The surface covered by this nanobody is a largely nonpolar patch of strands and a short helical stretch, bordered by polar loops and acidic side chains. It belongs to a Gilvibacter protein annotated as DNA topoisomerase IV, and the sequence shown may be just one domain.

Target: MPYQTQISKLFFGLLAFAAISCKEQPKTCESFHQGIFEINRPADDYAVRIERKDSLQIETNLNTGVVTKAIVRWDNICNYQLEYIESTSEHAVNLIGKVLIVRIVSISGDSYTYEAVLRGTQTVTKGVITAVD

Starting nanobody: EVQLVESGGGLVQPGGSLRLSCAASGFTFSEYDMSWVRQAPGKGLEWVATIYAKIPIVDYVDSVKGRFTISRDNAKKSLYLQMNSLRAEDTAVYYCAKRDSKSNGFGSRGQGTLVTVSS

Here is the predicted structure of the unmutated complex.
């Protein structure tokens, strides 16, 4: 066998092992800037699937099927705002134009813990959001 | 046709607890933000707490933060207020309120339930 053929076989094997190792890197706040997520807050009877892509977040209530859209703006890698712009619920007029201010406070596996406040109020609400894709 | 029926009020000593309930009918409960408001003797209505239908947010007046917890059960069409560490100044008639979809004011509310905190 030519020398190049033996080197190519060994090199391919080493690349395969390296590719497997890269899959286990820890998540950072940036890992949550895009994707599909879920929130489940039983005390608030709130269960929502979230699609976050570019500057748009689409929220689907898992119990009612109501769809609500918000503009996502990242103030930095771990802090973002949601401005609600439309909903399929005719009863959501009081939501439109409201802004949630959200801070990612910790990350565990595919989940992050957030603190959120509705702009103009002072109560901080904590919860967990989980990536589901 | 909207009906809101509050219950769970009573006489309790300072430091005690009460759980208020509100049974709702005549509207799609899960679609509406819901609030507790209260009226102390000789005073106007004071907002106490709101739970939002479409965002994972609750909010409280400062005087009750850390002591009161608002919650809802959409399947039972019920709103709740857990009141802990009660104080004399919490004495009031408490009303469950459906937020008006076209305004930020207090919409329909029930007859109220009286909470008296007295030693």
């Amino acid at each position: 066998m030519p020398y190049q053929t033996q080197i190519s076989k060994l090199f391919f094997g080493l690349l395969a092992f390296a590719a497997i190792s890269c899959k286990e890197q820890p998540k950072t706040c940036e890992s949550f800037h895009q994707g599909i997520f879920e929130i489940n807050r039983p005390a608030d009877d709130y269960a929502v699937r979230i699609e976050r892509k570019d500057s748009l977040q689409i929220e689907t209530n898992l119990n009612t099927g109501v769809v609500t859209k918000a503009i996502v703006r990242w103030d930095n890698i771990c802090n973002y705002q949601l401005e609600y712009i439309e909903s399929t619920s005719e009863h959501a007029v009081n939501l439109i134009g409201k802004v949630l201010i959200v801070r990612i406070v910790s990350i565990s596996g595919d989940s992050y813990t957030y603190e959120a406040v509705l702009r103009g109020t002072q109560t901080v609400t904590k919860g967990v959001i989980t990536a589901v894709d | 046709e909207v009906q809101l029926v509050e219950s769970g009020g009573g006489l309790v000593q300072p430091g005690g607890s009460l759980r208020l309930s509100c049974a709702a009918s005549g509207f799609t409960f899960s679609e509406y933000d819901m609030s507790w408001v209260r009226q102390a003797p000789g005073k106007g209505l004071e907002w106490v707490a709101t739970i939002y239908a479409k965002i994972p947010i609750v909010d409280y007046v400062d005087s009750v933060k850390g002591r009161f917890t608002i919650s809802r059960d959409n399947a039972k069409k019920s709103l709740y207020l857990q009141m802990n560490s009660l104080r004399a100044e919490d004495t009031a008639v408490y009303y469950c309120a459906k937020r008006d979809s076209k305004s930020n004011g207090f919409g329909s509310r029930g007859q109220g339930t009286l909470v008296t905190v007295s030693s």

Residues are numbered sequentially along each chain, without an antibody scheme. Every structure here, and every gain, loss or tie, is a computational estimate rather than a measurement. Each candidate is compared with its parent, the best design so far.

## Candidate 1: positions 55 and 56

With p.Ile55Met and p.Pro56Asp in CDR2, the binder is predicted to bind more weakly. In the parent, Ile55 nestles among target Tyr84, Leu95, Leu100 and Leu118, while Pro56 rests on target Tyr46. Now the binder shifts: Met55 meets target Tyr114, and Asp56 makes a salt bridge with target Arg41 and a backbone hydrogen bond to Thr125. These gains apparently cannot repay the lost hydrophobic packing, though neither replacement can be blamed alone. Both are dropped.

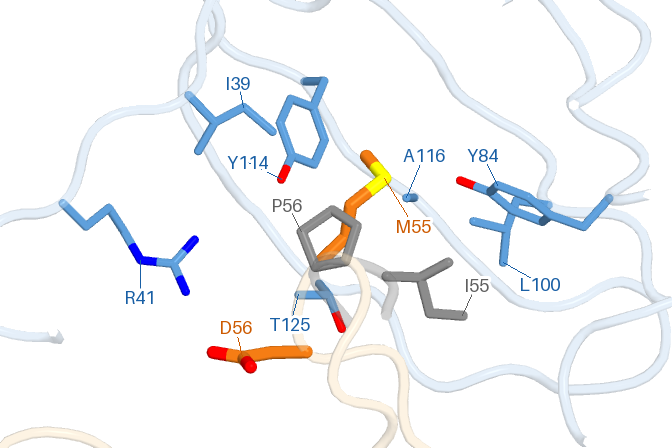
Replacements p.Ile55Met and p.Pro56Asp near target Arg41, Tyr84, Tyr114 and Thr125, with old side chains gray, new ones orange and target residues blue. These views use one predicted model apiece and draw its polar contacts as dashes; the text counts only contacts that most of the models share.

## Candidate 2: positions 53 and 104

Combining p.Ala53Met in CDR2 with p.Asn104Gln in CDR3 makes the modelled interaction far weaker. The original residues only graze the target, Ala53 at Tyr46 and Asn104 at Asn94. The candidate cannot be placed reliably on the target, so contacts offer no explanation. The parent stays.

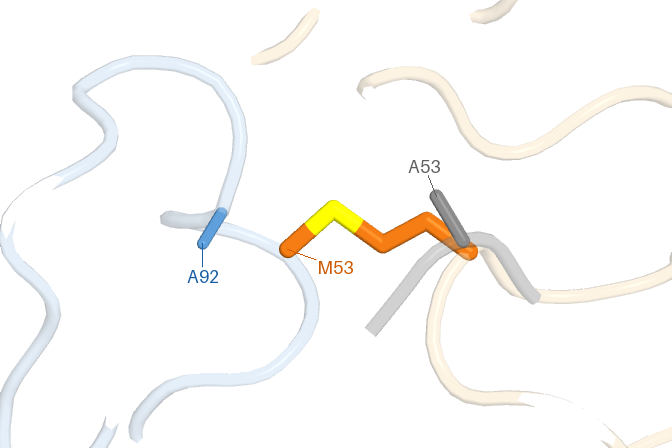
Replacement p.Ala53Met beside target Ala92.

## Candidate 3: position 101

The CDR3 replacement p.Ser101Thr leaves predicted binding about the same. Serine and threonine both lie against target His91, and the extra methyl group seems to add little. Serine is retained.

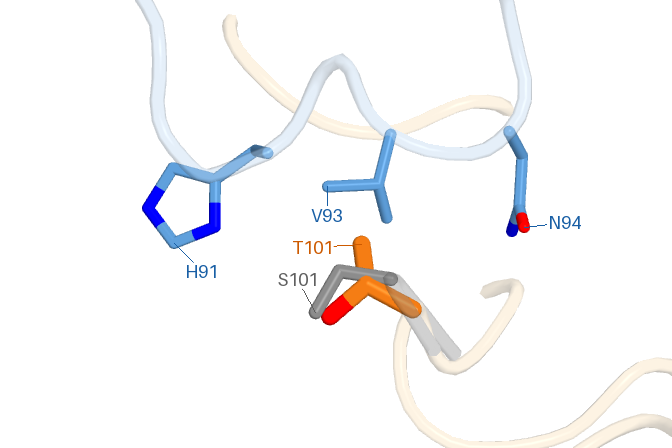
Replacement p.Ser101Thr with target His91, Val93 and Asn94.

## Candidate 4: position 54

After p.Lys54Leu in CDR2, the nanobody is predicted to bind much more tightly. Both side chains touch target Ala92 and Leu95, so the difference probably lies in their chemistry. Lysine brings a charge that is costly to shield from water beside nonpolar neighbours, whereas leucine offers only hydrocarbon. This candidate becomes the parent.

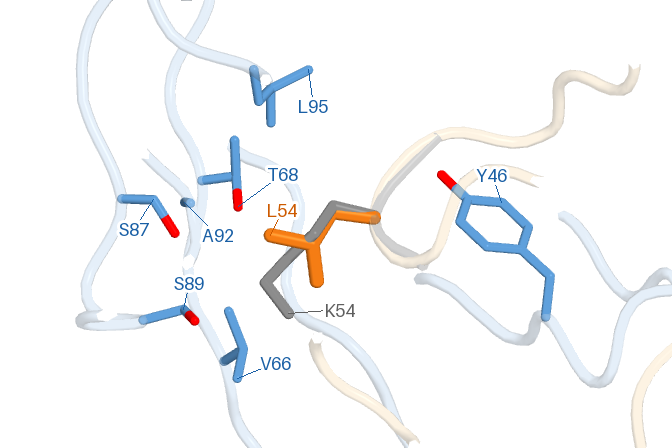
Replacement p.Lys54Leu among target Val66, Ser89, Ala92 and Leu95.

## Candidate 5: position 56

In CDR2, p.Pro56Asn is computed to be unfavorable. Asparagine keeps proline's contact with target Tyr46, but its neighbours adjust: binder Ile57 trades target Ala116 for Thr125, and binder Ile51 and Asp59 lose their packing against target Asp44 and Thr123, respectively. Proline's rigid ring may hold the loop in a useful shape, and it stays.

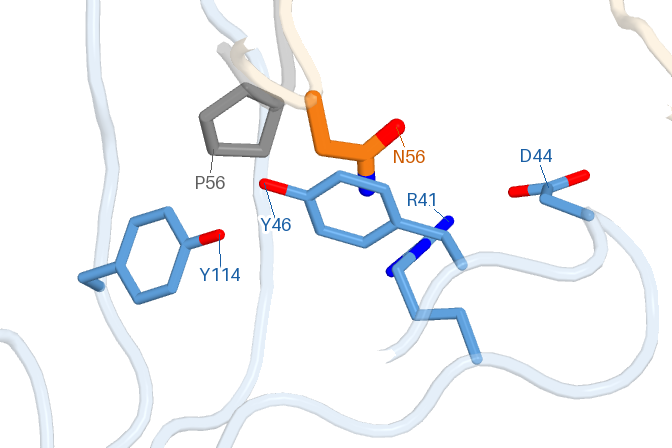
Replacement p.Pro56Asn near target Arg41, Asp44, Tyr46 and Tyr114.

## Candidate 6: position 55

By the model, p.Ile55Tyr in CDR2 makes the design far less likely to bind. Isoleucine's contacts with target Tyr84, Leu95 and Leu118 disappear, and tyrosine instead makes a backbone hydrogen bond to target Tyr46. The ring is probably too bulky for this hydrophobic recess. The replacement is discarded.

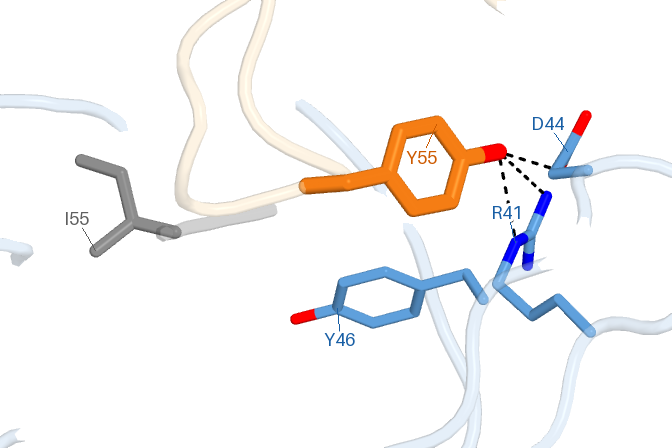
Replacement p.Ile55Tyr near target Arg41, Asp44 and Tyr46, with the old binder laid onto the new pose.

## Candidate 7: position 55

At the same site, p.Ile55Leu performs on a par with the parent in silico. Leucine preserves the contacts with target Tyr84, Leu95 and Leu118, suggesting that either branching pattern fits at this size. Neighbouring binder residues gain contacts without evident benefit, and isoleucine remains.

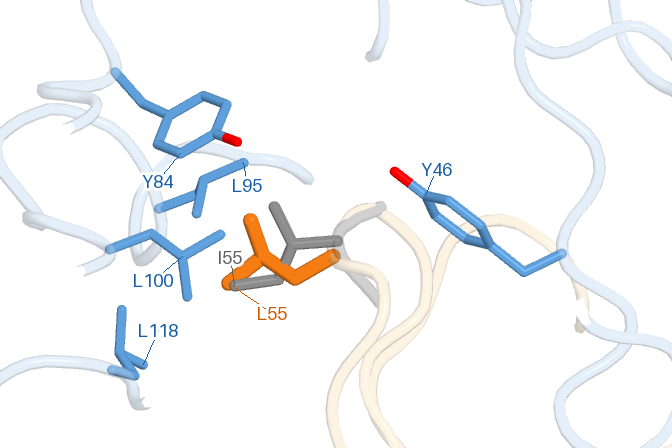
Replacement p.Ile55Leu among target Tyr84, Leu95, Leu100 and Leu118.

## Candidate 8: positions 52 and 53

The CDR2 pair p.Tyr52Asp and p.Ala53Gly underperforms in silico. Position 52 exchanges aromatic packing against target Leu118 for a salt bridge with target Lys98, which also pairs with binder Asp33. Glycine loses alanine's light touch on target Tyr46. Lost nonpolar contact or a more flexible loop could be responsible, but the two cannot be separated here. Neither replacement is kept.

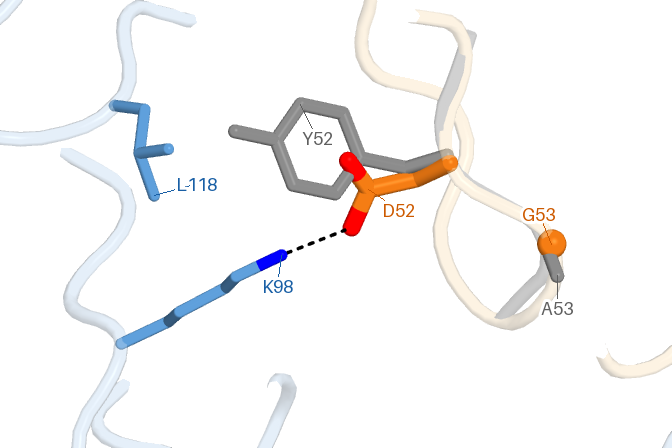
Replacements p.Tyr52Asp and p.Ala53Gly with target Lys98 and Leu118.

## Candidate 9: position 32

With p.Tyr32Thr in CDR1, the modelled interaction gets stronger. Tyrosine lies against target His91 and hydrogen-bonds to it, while threonine hardly reaches it. However, binder Thr28 now settles against that histidine, so the smaller side chain may let the loop approach more comfortably. This is the new parent.

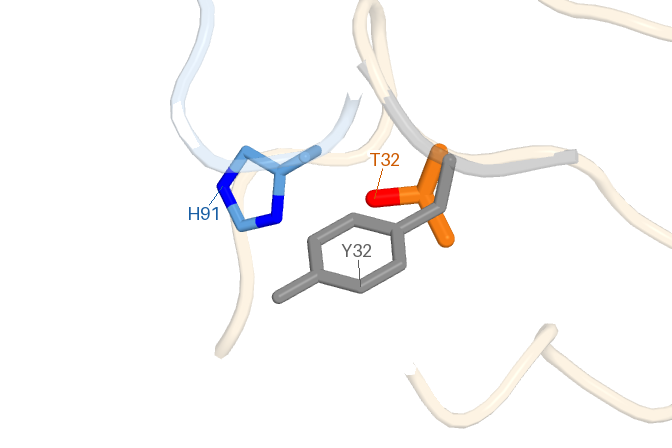
Replacement p.Tyr32Thr beside target His91.

## Candidate 10: position 54

The CDR2 reversion p.Leu54Lys is predicted to bind far more weakly. Leucine touches target Ala92 in the parent, while the lysine version yields no dependable arrangement to inspect. The result agrees with candidate 4 in suggesting that lysine's charge suits this spot poorly. Leucine stays.

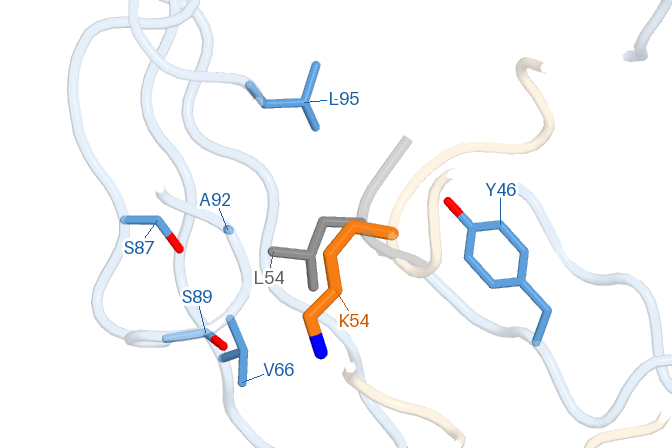
Replacement p.Leu54Lys near target Val66, Ser89, Ala92 and Leu95.

## Candidate 11: position 59

Introducing p.Asp59Thr in CDR2 is computed to be roughly neutral. Aspartate touches target Thr121 and hydrogen-bonds to the side chain and backbone of Thr123, while threonine keeps only the Thr121 contact. Those bonds may be worth little in competition with water, or a backbone hydrogen bond gained between binder Ser103 and target Asn94 may compensate. The parent is unchanged.

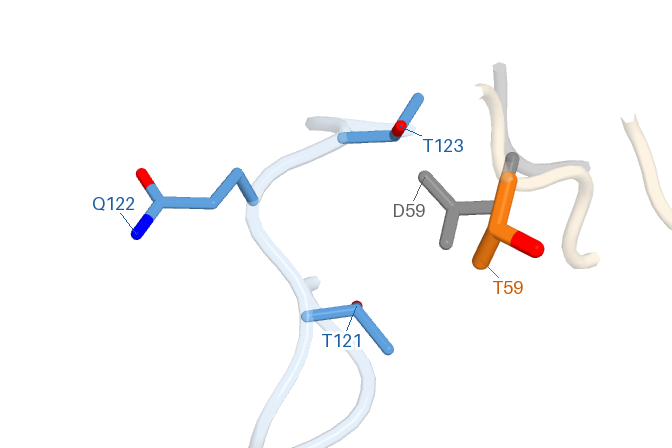
Replacement p.Asp59Thr alongside target Thr121, Gln122 and Thr123.

## Candidate 12: positions 54 and 57

Carrying p.Leu54Phe and p.Ile57Val in CDR2, this candidate outperforms the parent in silico. Where leucine meets target Ala92, phenylalanine also spreads over Val66, Ser89, His91 and Leu95. Valine keeps isoleucine's contacts with target Leu100 and Ala116 and adds Thr125. The ring's broader coverage is a plausible cause, but neither replacement is tested alone. Both are carried forward.

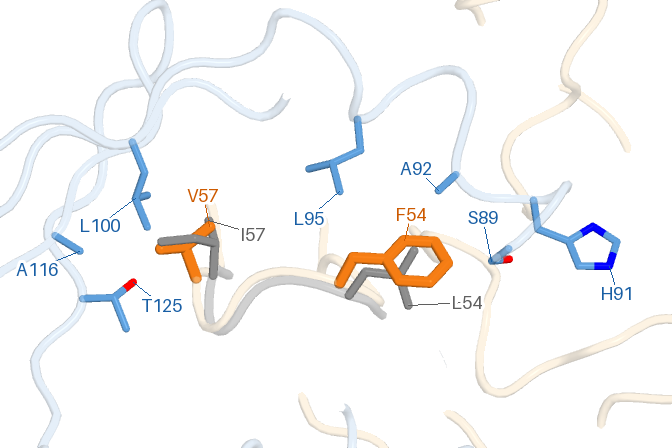
Replacements p.Leu54Phe and p.Ile57Val with target His91, Ala92, Leu95, Leu100, Ala116 and Thr125.

## Candidate 13: positions 99 and 100

Together, p.Arg99Gln and p.Asp100Ser in CDR3 make no appreciable difference to predicted binding. Arg99 only brushes target Asn94, and Asp100 and both new residues lack any lasting target contact. These charges seem peripheral, and the pair is not adopted.

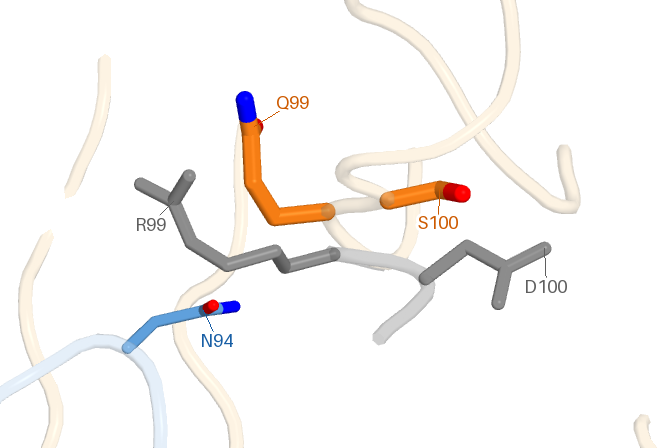
Replacements p.Arg99Gln and p.Asp100Ser near target Asn94.

## Candidate 14: position 104

With p.Asn104Arg in CDR3, the design is about as likely to bind as before, by the model. Neither side chain consistently reaches the target, so the added charge presumably finds no partner. Asparagine remains.

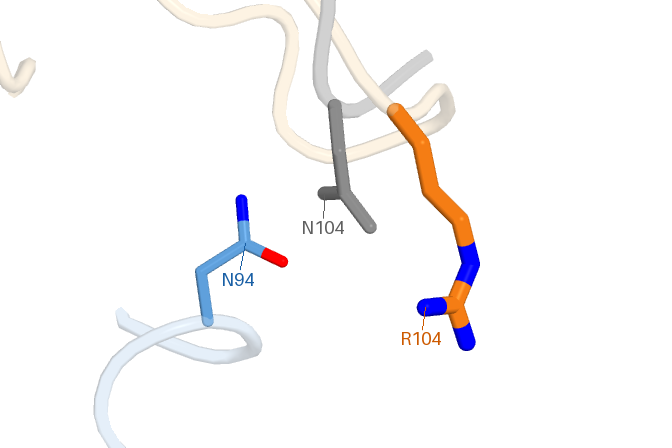
Replacement p.Asn104Arg with target Asn94.

## Candidate 15: position 101

On the current parent, p.Ser101Thr in CDR3 again leaves the modelled interaction essentially unchanged. A glancing contact with target Asn94 gives way to packing against Val93, apparently too minor a trade to matter. It is not carried forward.

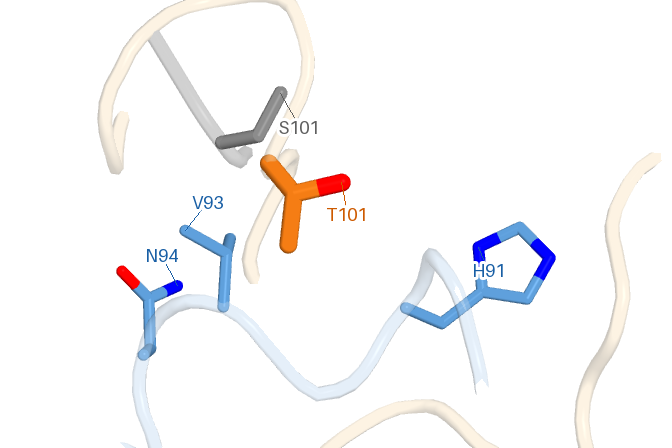
Replacement p.Ser101Thr near target His91, Val93 and Asn94.

## What this target favors

The best design overall is candidate 12, which is predicted to bind much more tightly than the starting nanobody. It differs from the start by p.Tyr32Thr, p.Lys54Phe and p.Ile57Val.

Final nanobody: EVQLVESGGGLVQPGGSLRLSCAASGFTFSETDMSWVRQAPGKGLEWVATIYAFIPVVDYVDSVKGRFTISRDNAKKSLYLQMNSLRAEDTAVYYCAKRDSKSNGFGSRGQGTLVTVSS

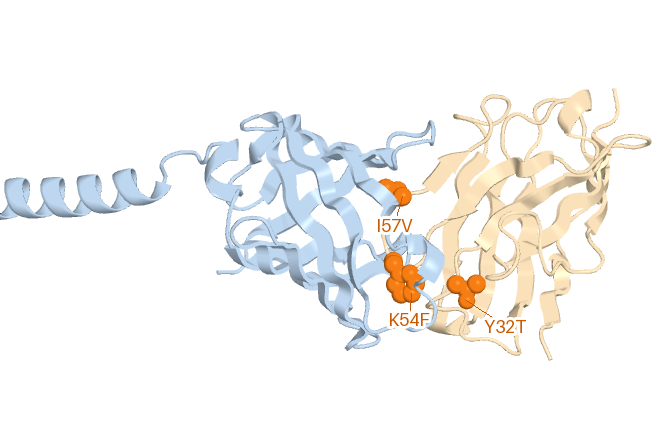
The whole final complex, with the target pale blue, the binder pale orange and side chains that differ from the start as orange spheres.

The predictions favor an interface built around a hydrophobic CDR2. Binder position 54 does best with a nonpolar side chain facing target Ala92 and Leu95: leucine, or phenylalanine as tested alongside Val57. Position 55 suits isoleucine or leucine against target Tyr84, Leu95 and Leu118. Proline is preferred to asparagine at 56, and a branched aliphatic residue at 57 covers target Leu100 and Ala116.

Around this core, the model prefers threonine to tyrosine at binder position 32, with Thr28 and Glu31 meeting target His91. Binder Val58, Asp59, Tyr60 and Lys65 form hydrogen bonds along target Gln122, Thr123 and Thr125, although threonine serves about equally well at 59. Replacements confined to CDR3 make little computed difference.

The predictions argue against lysine at binder position 54, tyrosine at 55, and the pairing of Met53 with Gln104. They also disfavor both tested combinations that give up CDR2's hydrophobic packing while gaining salt bridges.